Substitutions in a minibinder against a barstar-like protein

The target is a barstar (barnase inhibitor) domain-containing protein from Betaproteobacteria, and the sequence used may be just one domain of it.

Target sequence: MSTSTAPRPLTALLADLSRAGVRPLPPGSAERLAAAASQIGFSCARIDLGDCEDKAALLARIATALAFPRWFGHNWDALADCLGDLGWHPAKGHVLLLEHAGSFRERHTEDFETLLAILRESAALWAGEQLAFWAFVDLSGPDAG

Starting binder, 76 residues: MTKEEKREILEELEKIDRELSKIRKAANRIARRLQRLLIENGNDEEISEKLIKIREILRIIYGAQEAVYDIKDELA

Co-folded model of the target and the binder:
Amino acid sequence: MSTSTAPRPLTALLADLSRAGVRPLPPGSAERLAAAASQIGFSCARIDLGDCEDKAALLARIATALAFPRWFGHNWDALADCLGDLGWHPAKGHVLLLEHAGSFRERHTEDFETLLAILRESAALWAGEQLAFWAFVDLSGPDAG
Amino acid sequence: MTKEEKREILEELEKIDRELSKIRKAANRIARRLQRLLIENGNDEEISEKLIKIREILRIIYGAQEAVYDIKDELA
Repeated sequence: MSTSTAPRPLTALLADLSRAGVRPLPPGSAERLAAAASQIGFSCARIDLGDCEDKAALLARIATALAFPRWFGHNWDALADCLGDLGWHPAKGHVLLLEHAGSFRERHTEDFETLLAILRESAALWAGEQLAFWAFVDLSGPDAG
Repeated sequence: MTKEEKREILEELEKIDRELSKIRKAANRIARRLQRLLIENGNDEEISEKLIKIREILRIIYGAQEAVYDIKDELA
């Protein structure tokens, strides 16, 4: 049997609510995921963490990428609240791409783990509403190999 | 304006902001429900029209919270 299952198009993957959530960001995939999100009416926020110095910079980059309102409180609880809202940023679904996180994860491990917990909580909230929330996160780093 | 008067106004603005946040969350629940129904039912015109209206309500609430933020910033 030489019939093989063709790789699913990224658009079909993103639309699959059963798989939506926090996932590793495959190397070199950010542009393809952003394009696929756009094709199906999903928002796509790219958050570059390559030179991110601390928690405050992390929160500011997320706020900028998702156009958080100026009343955003710049703390973890405020982040979770805004990620569970996103009504100022309407879309059929939401995709976050956290890129180049290795140095931040190594230097700010607790903050990075808190971020992941909030992203998982947000994905669960959106899944409970049967709407897609994806966070593709660079889980690789110097130590993760 | 005295320091105490400023503090009292800021406290009332915080109360307004909390109420706006409650209304915002309720409106968002409706918007998400309508968005889900639209996905499930295709391009249903009645659902789409209601979603547009609830998003207009959200826009007004976000604008009100922005105005509250601006007043607080000017008083600082």

The target's site combines helical residues, including Asp81, Gly84, Asp85, Trp126 and Glu129, with loop residues, including Arg70, Trp71, Gly87, Trp88, Pro90, Lys92, Gln130 and Leu131. Two binder helices face it. All structures and binding effects here are predicted by a model, and none is an experimental result.

Each design is built on, and compared with, the incumbent, the best design so far. Substituted residues belong to the binder, and the partners they touch belong to the target.

1. Q: Arg32, on helix 1, hydrogen-bonds to the target's Gly84 backbone and rests against Trp126, Glu129 and Leu131. What does Arg32→Gln do? A: The calculation disfavors it and finds no reliable pose. Glutamine is shorter and neutral, so reach or positive charge may matter beside the acidic Glu129.

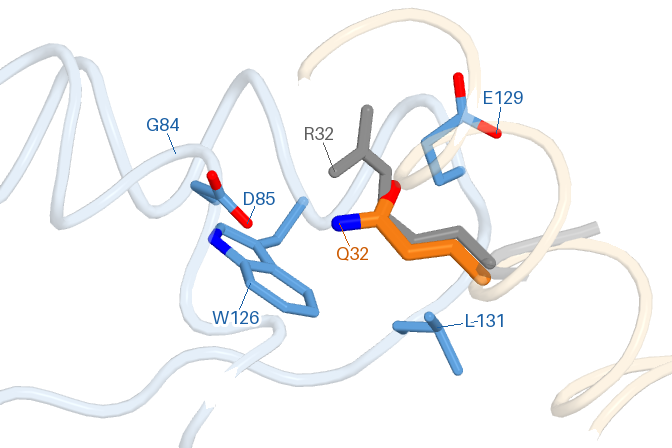
Arg32→Gln near target Gly84, Trp126, Glu129 and Leu131, with the old side chain gray, the new one orange and target residues blue. Only one of the repeated predictions is pictured each time, with dashes for its possible hydrogen bonds; the text follows the consensus of the predictions, so the two can differ.

2. Q: Tyr62, on helix 2, lies against Trp71, Gly87 and Trp88, hydrogen-bonding to Asp85 and the Gly87 and Trp88 backbones. How does Tyr62→Ser fare? A: It is disfavored, and its placement is uncertain. Serine keeps a hydroxyl, but probably cannot reach those partners or replace the ring's packing.

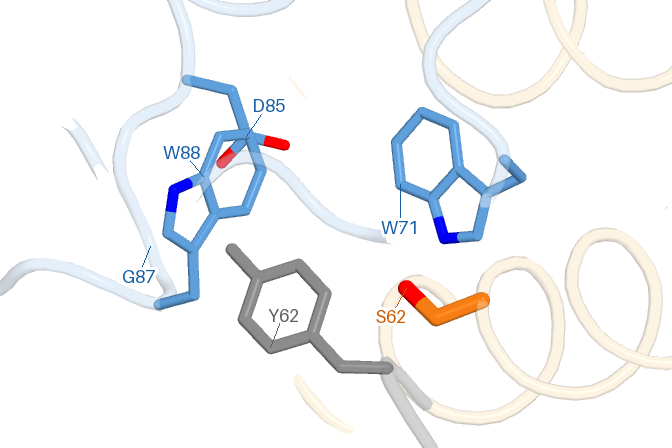
Tyr62→Ser with target Trp71, Asp85, Gly87 and Trp88.

3. Q: Glu66, on helix 2, packs against the target's Arg70, forms a salt bridge with it and hydrogen-bonds to its backbone. What follows from Glu66→Gln? A: The calculation disfavors the design and cannot dock it with confidence. Giving up the salt bridge while keeping the same length may bring nothing in return.

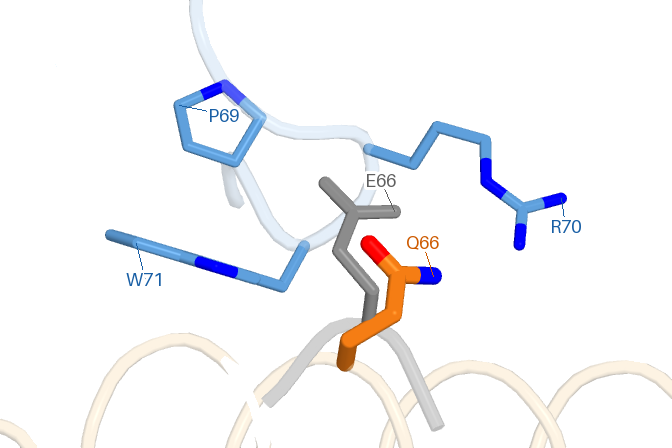
Glu66→Gln with target Pro69, Arg70 and Trp71.

4. Q: What about Arg32→Glu, reversing the charge of the residue that meets Gly84, Trp126, Glu129 and Leu131? A: This is strongly disfavored, with no dependable pose. Repulsion from the target's Glu129 and Asp85 is plausible, and a carboxylate cannot donate a hydrogen bond to a backbone carbonyl.

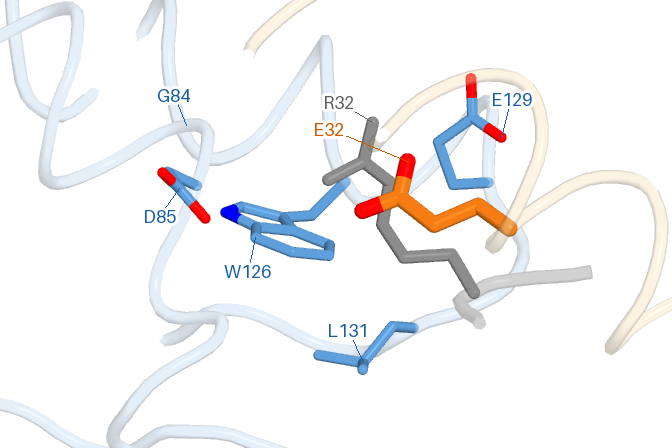
Arg32→Glu with target Gly84, Asp85, Trp126, Glu129 and Leu131.

5. Q: Glu40, on helix 1, has no lasting target contact, while Tyr62 sits among Trp71, Asp85, Gly87 and Trp88. How do Glu40→Gln and Tyr62→Leu do together? A: The pair is disfavored, and the binding mode is unresolved. Leucine lacks tyrosine's flat ring and hydroxyl, making it the likelier cause, though this design cannot separate the substitutions.

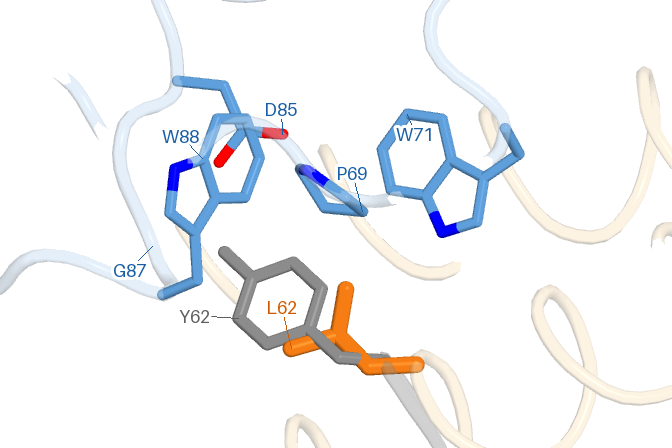
Tyr62→Leu with target Trp71, Asp85, Gly87 and Trp88.

6. Q: Gln65, on helix 2, leans on the target's Trp71. What happens with Gln65→Trp? A: The calculation strongly disfavors it and offers no trustworthy pose. Tryptophans can stack, but there may be too little room here for so large a ring.

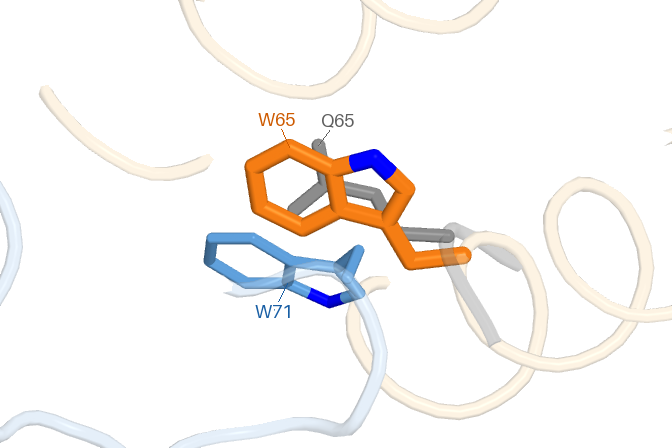
Gln65→Trp, laid onto the earlier design's pose, with target Trp71.

7. Q: Gln35, on helix 1, packs against the target's Lys92. How does Gln35→Met compare? A: It is favored and becomes the incumbent, replacing the starting design. Met35 keeps the Lys92 contact, and the binder's Arg24 gains packing against Asp85. A flexible nonpolar side chain may suit lysine's hydrocarbon stem better than an amide does.

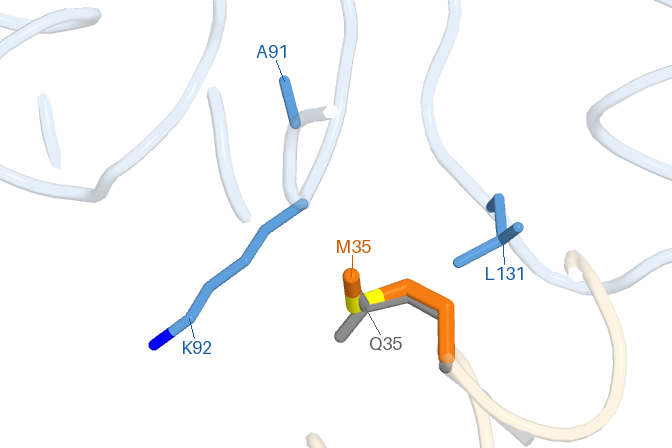
Gln35→Met with target Ala91, Lys92 and Leu131.

8. Q: In the incumbent, Arg33 on helix 1 forms a salt bridge with Glu129. What comes of Arg33→Phe? A: The calculation is indifferent, so the incumbent stays. Phe33 finds no steady partner, and the binder's Arg24 loses its packing on Asp85. However, the binder's Arg32 now pairs with Glu129, which may compensate.

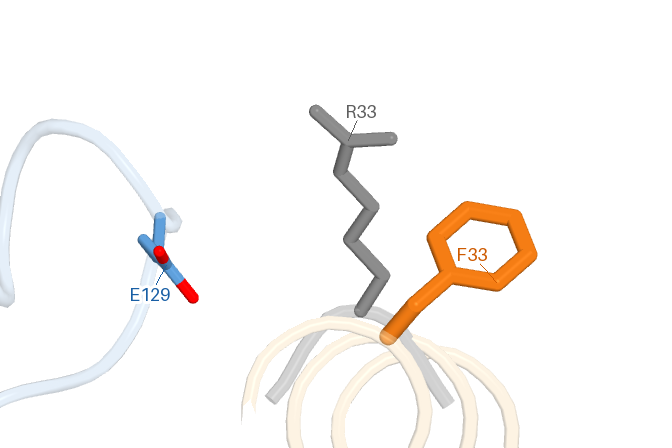
Arg33→Phe with target Glu129.

9. Q: Arg32 still bonds to the Gly84 backbone and packs against Trp126, Glu129 and Leu131. What does Arg32→Lys do? A: It is strongly favored, and Lys32 joins Met35 in the incumbent. Lysine retains those contacts, while the binder's Asn28 gains a hydrogen bond to the Asp85 backbone. Unlike glutamine or glutamate, lysine stays long and positive, and its compact tip may fit better than arginine's broad one.

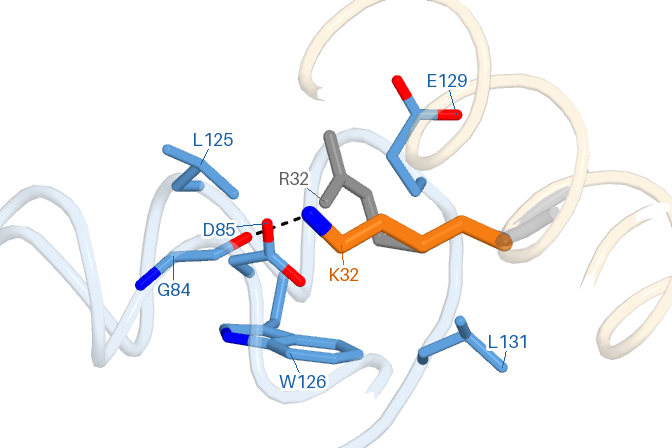
Arg32→Lys with target Gly84, Asp85, Trp126, Glu129 and Leu131.

10. Q: Glu40 only grazes the target's Gln130. What is the effect of Glu40→Gln alone? A: It is neither favored nor disfavored, and is not kept. Gln40 is just as peripheral. This points toward Tyr62→Leu as the trouble in design 5, although the incumbent has since changed.

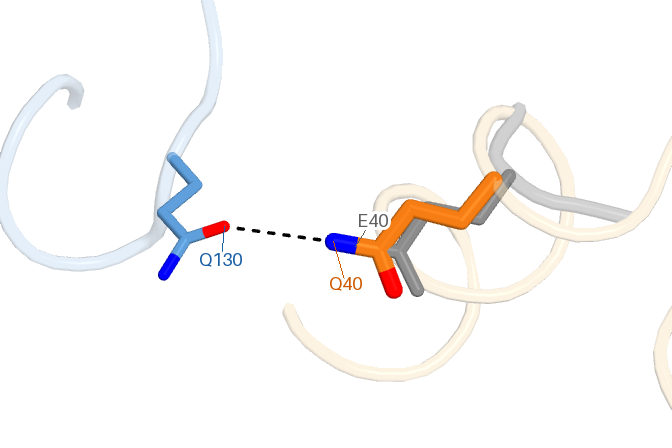
Glu40→Gln with target Gln130.

11. Q: The binder's Tyr69, on helix 2, rests on the target's Arg70 and Trp71. How does Tyr69→Gln fare? A: The result is about level, and tyrosine stays. Gln69 still touches Trp71 but loses Arg70, suggesting that this ring contributes little to predicted binding.

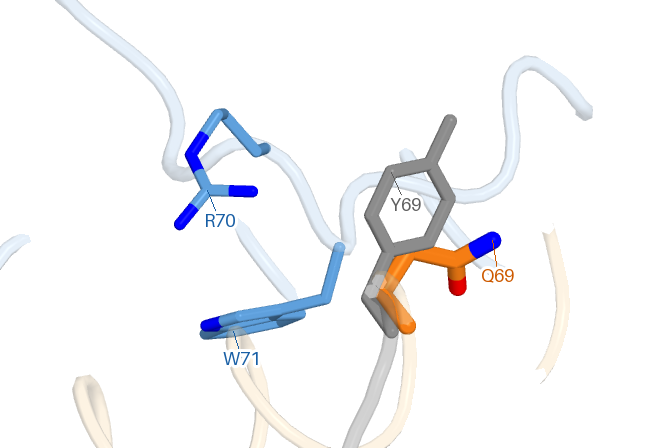
Tyr69→Gln with target Arg70 and Trp71.

12. Q: Asn28, on helix 1, sits against Asp85 and hydrogen-bonds to both its side chain and its backbone. What about Asn28→Phe? A: Strongly disfavored by the calculation, this design has no convincing pose. Phenylalanine cannot make those bonds and probably crowds a close polar contact.

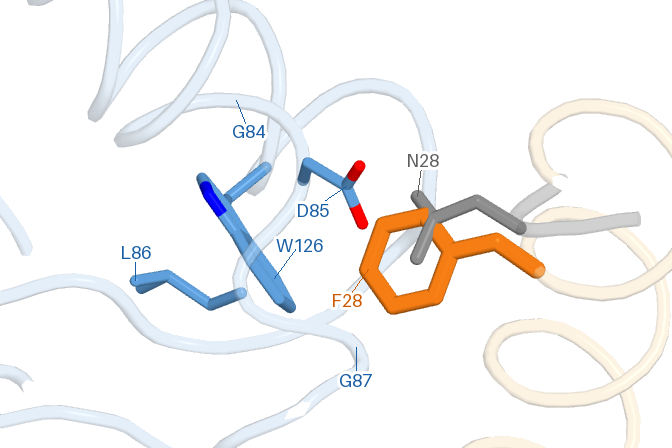
Asn28→Phe with target Gly84, Asp85, Gly87 and Trp126.

13. Q: On helix 2, Arg55 packs against Pro90, while Glu66 touches Arg70 and Trp71, holding Arg70 by a salt bridge and a backbone hydrogen bond. What do Arg55→Asn and Glu66→Asn do together? A: The calculation favors the pair, and both enter the incumbent. Asn55 still meets Pro90. Asn66 gives up the salt bridge but keeps its packing and bonds to the backbones of both Arg70 and Trp71. Elsewhere in the binder, Met35 gains contact with Ala91, and Lys25 loses its salt bridge to Asp81. A shorter amide may fit this loop where glutamine did not, but neither substitution can be credited alone.

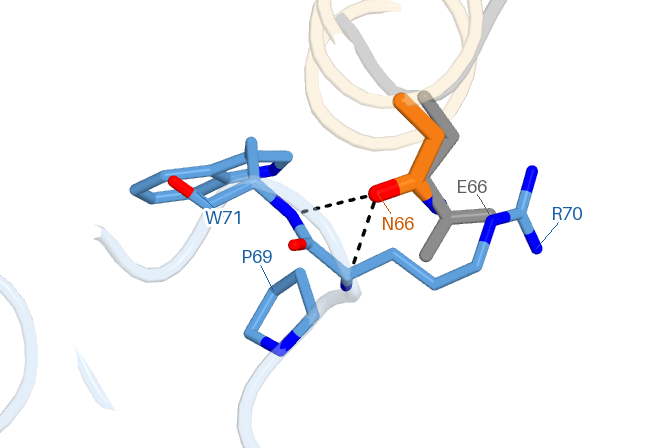
Glu66→Asn with target Pro69, Arg70 and Trp71.

14. Q: Arg24, on helix 1, packs against Trp71 and forms salt bridges with Asp81 and Asp85. Tyr62 packs and hydrogen-bonds around Trp71, Asp85 and Gly87, and touches Trp88. What follows from Arg24→Tyr with Tyr62→Ala? A: They are strongly disfavored, leaving the pose in doubt. Lost charge pairing and a missing ring could each contribute, in unknown shares.

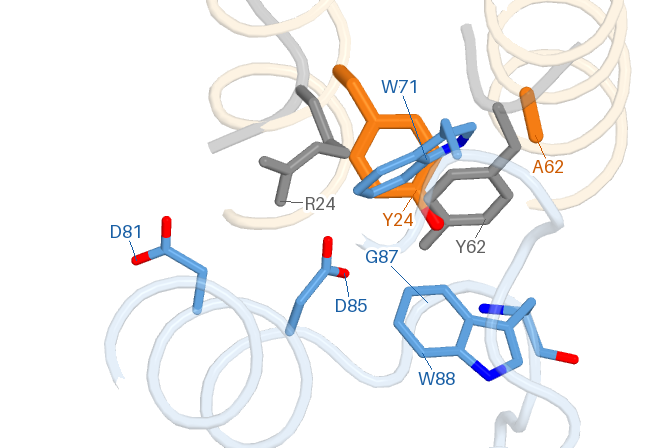
Arg24→Tyr and Tyr62→Ala with target Trp71, Asp81, Asp85, Gly87 and Trp88.

15. Q: Arg33 pairs with the target's Glu129. How does Arg33→Lys compare? A: The calculation shows no real preference, and arginine remains. Lys33 preserves the salt bridge. Since phenylalanine was also tolerated, this position appears permissive.

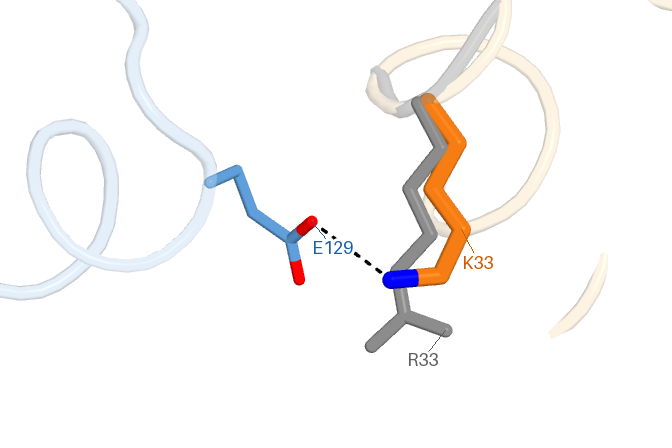
Arg33→Lys with target Glu129.

16. Q: Arg24 engages Trp71, Asp81 and Asp85, while Arg36, also on helix 1, lies against Gln130. What happens with Arg24→Ser and Arg36→Met? A: The calculation strongly disfavors them and settles on no clear pose. Serine cannot replace the salt bridges, a plausible cause, but the effect of Met36 is not isolated.

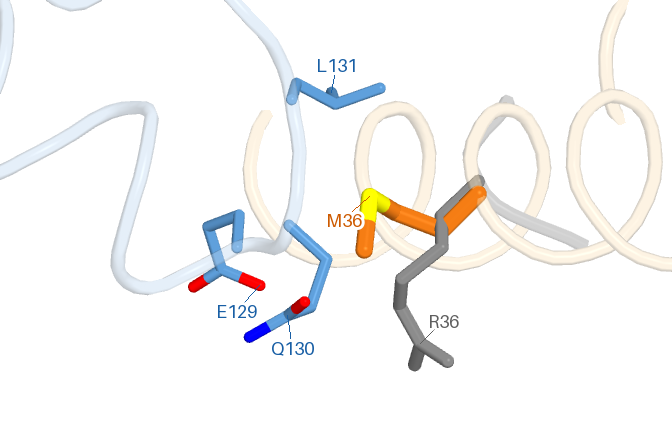
Arg36→Met, laid onto the earlier design's pose, with target Glu129, Gln130 and Leu131.

17. Q: Asn66 packs against the target's Arg70 and Trp71 and bonds to their backbones. What does Asn66→Lys do? A: It is strongly disfavored. Lys66 retains only packing on Arg70, and the binder's Asp70 loses its salt bridge to that residue. The binder's Lys25 regains Asp81, and its Tyr62 bonds to the Trp88 backbone again, evidently without making up the loss. A long, positive side chain probably both misses the loop backbone and repels Arg70.

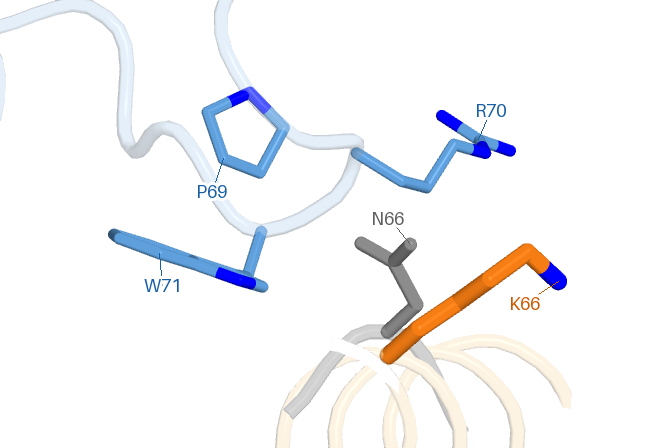
Asn66→Lys with target Pro69, Arg70 and Trp71.

18. Q: Lys32 bonds to the Gly84 backbone amid Trp126, Glu129 and Leu131, and Arg36 touches Gln130. How do Lys32→Phe and Arg36→Asn fare? A: The pair is strongly disfavored, and the model cannot place it securely. Losing the charge and hydrogen bond at position 32 would fit the earlier results, though Asn36 may share responsibility.

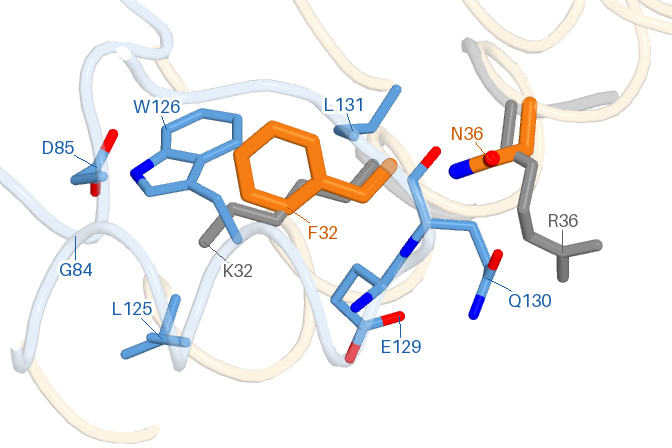
Lys32→Phe and Arg36→Asn, laid onto the earlier design's pose, with target Gly84, Trp126, Glu129, Gln130 and Leu131.

The best design overall is design 13, carrying Arg32→Lys, Gln35→Met, Arg55→Asn and Glu66→Asn. The calculation strongly favors it over the start and predicts its interface with confidence.

Final binder: MTKEEKREILEELEKIDRELSKIRKAANRIAKRLMRLLIENGNDEEISEKLIKINEILRIIYGAQNAVYDIKDELA

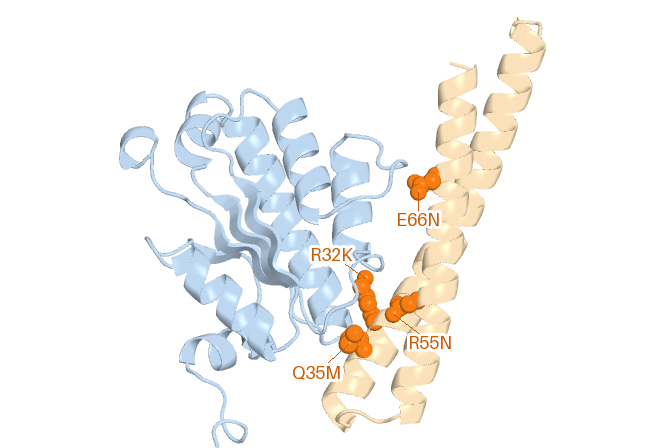
The final complex, with the target pale blue, the binder pale orange and the side chains that differ from the start as orange spheres.

What does this target want from a binder? On helix 1, the predictions favor a long, positive side chain at 32, lysine above arginine, reaching the target's Gly84 backbone. They also favor a small hydrogen-bonding residue at 28 against Asp85 and methionine at 35 against Lys92. Arginine at 24, pairing with Asp81 and Asp85, appears worth keeping, though it was only replaced alongside other residues.

On helix 2, they favor tyrosine at 62, supplying both a ring and a hydroxyl among the target's Trp71, Asp85, Gly87 and Trp88. Asparagine at 66, bonded to the Arg70 and Trp71 backbones, is favored in combination with asparagine at 55. Binder positions 33, 40 and 69 tolerate the substitutions tried. The predictions weigh against glutamine or negative charge at 32, bulky rings at 28 or 65, smaller side chains at 62, and glutamine or lysine at 66.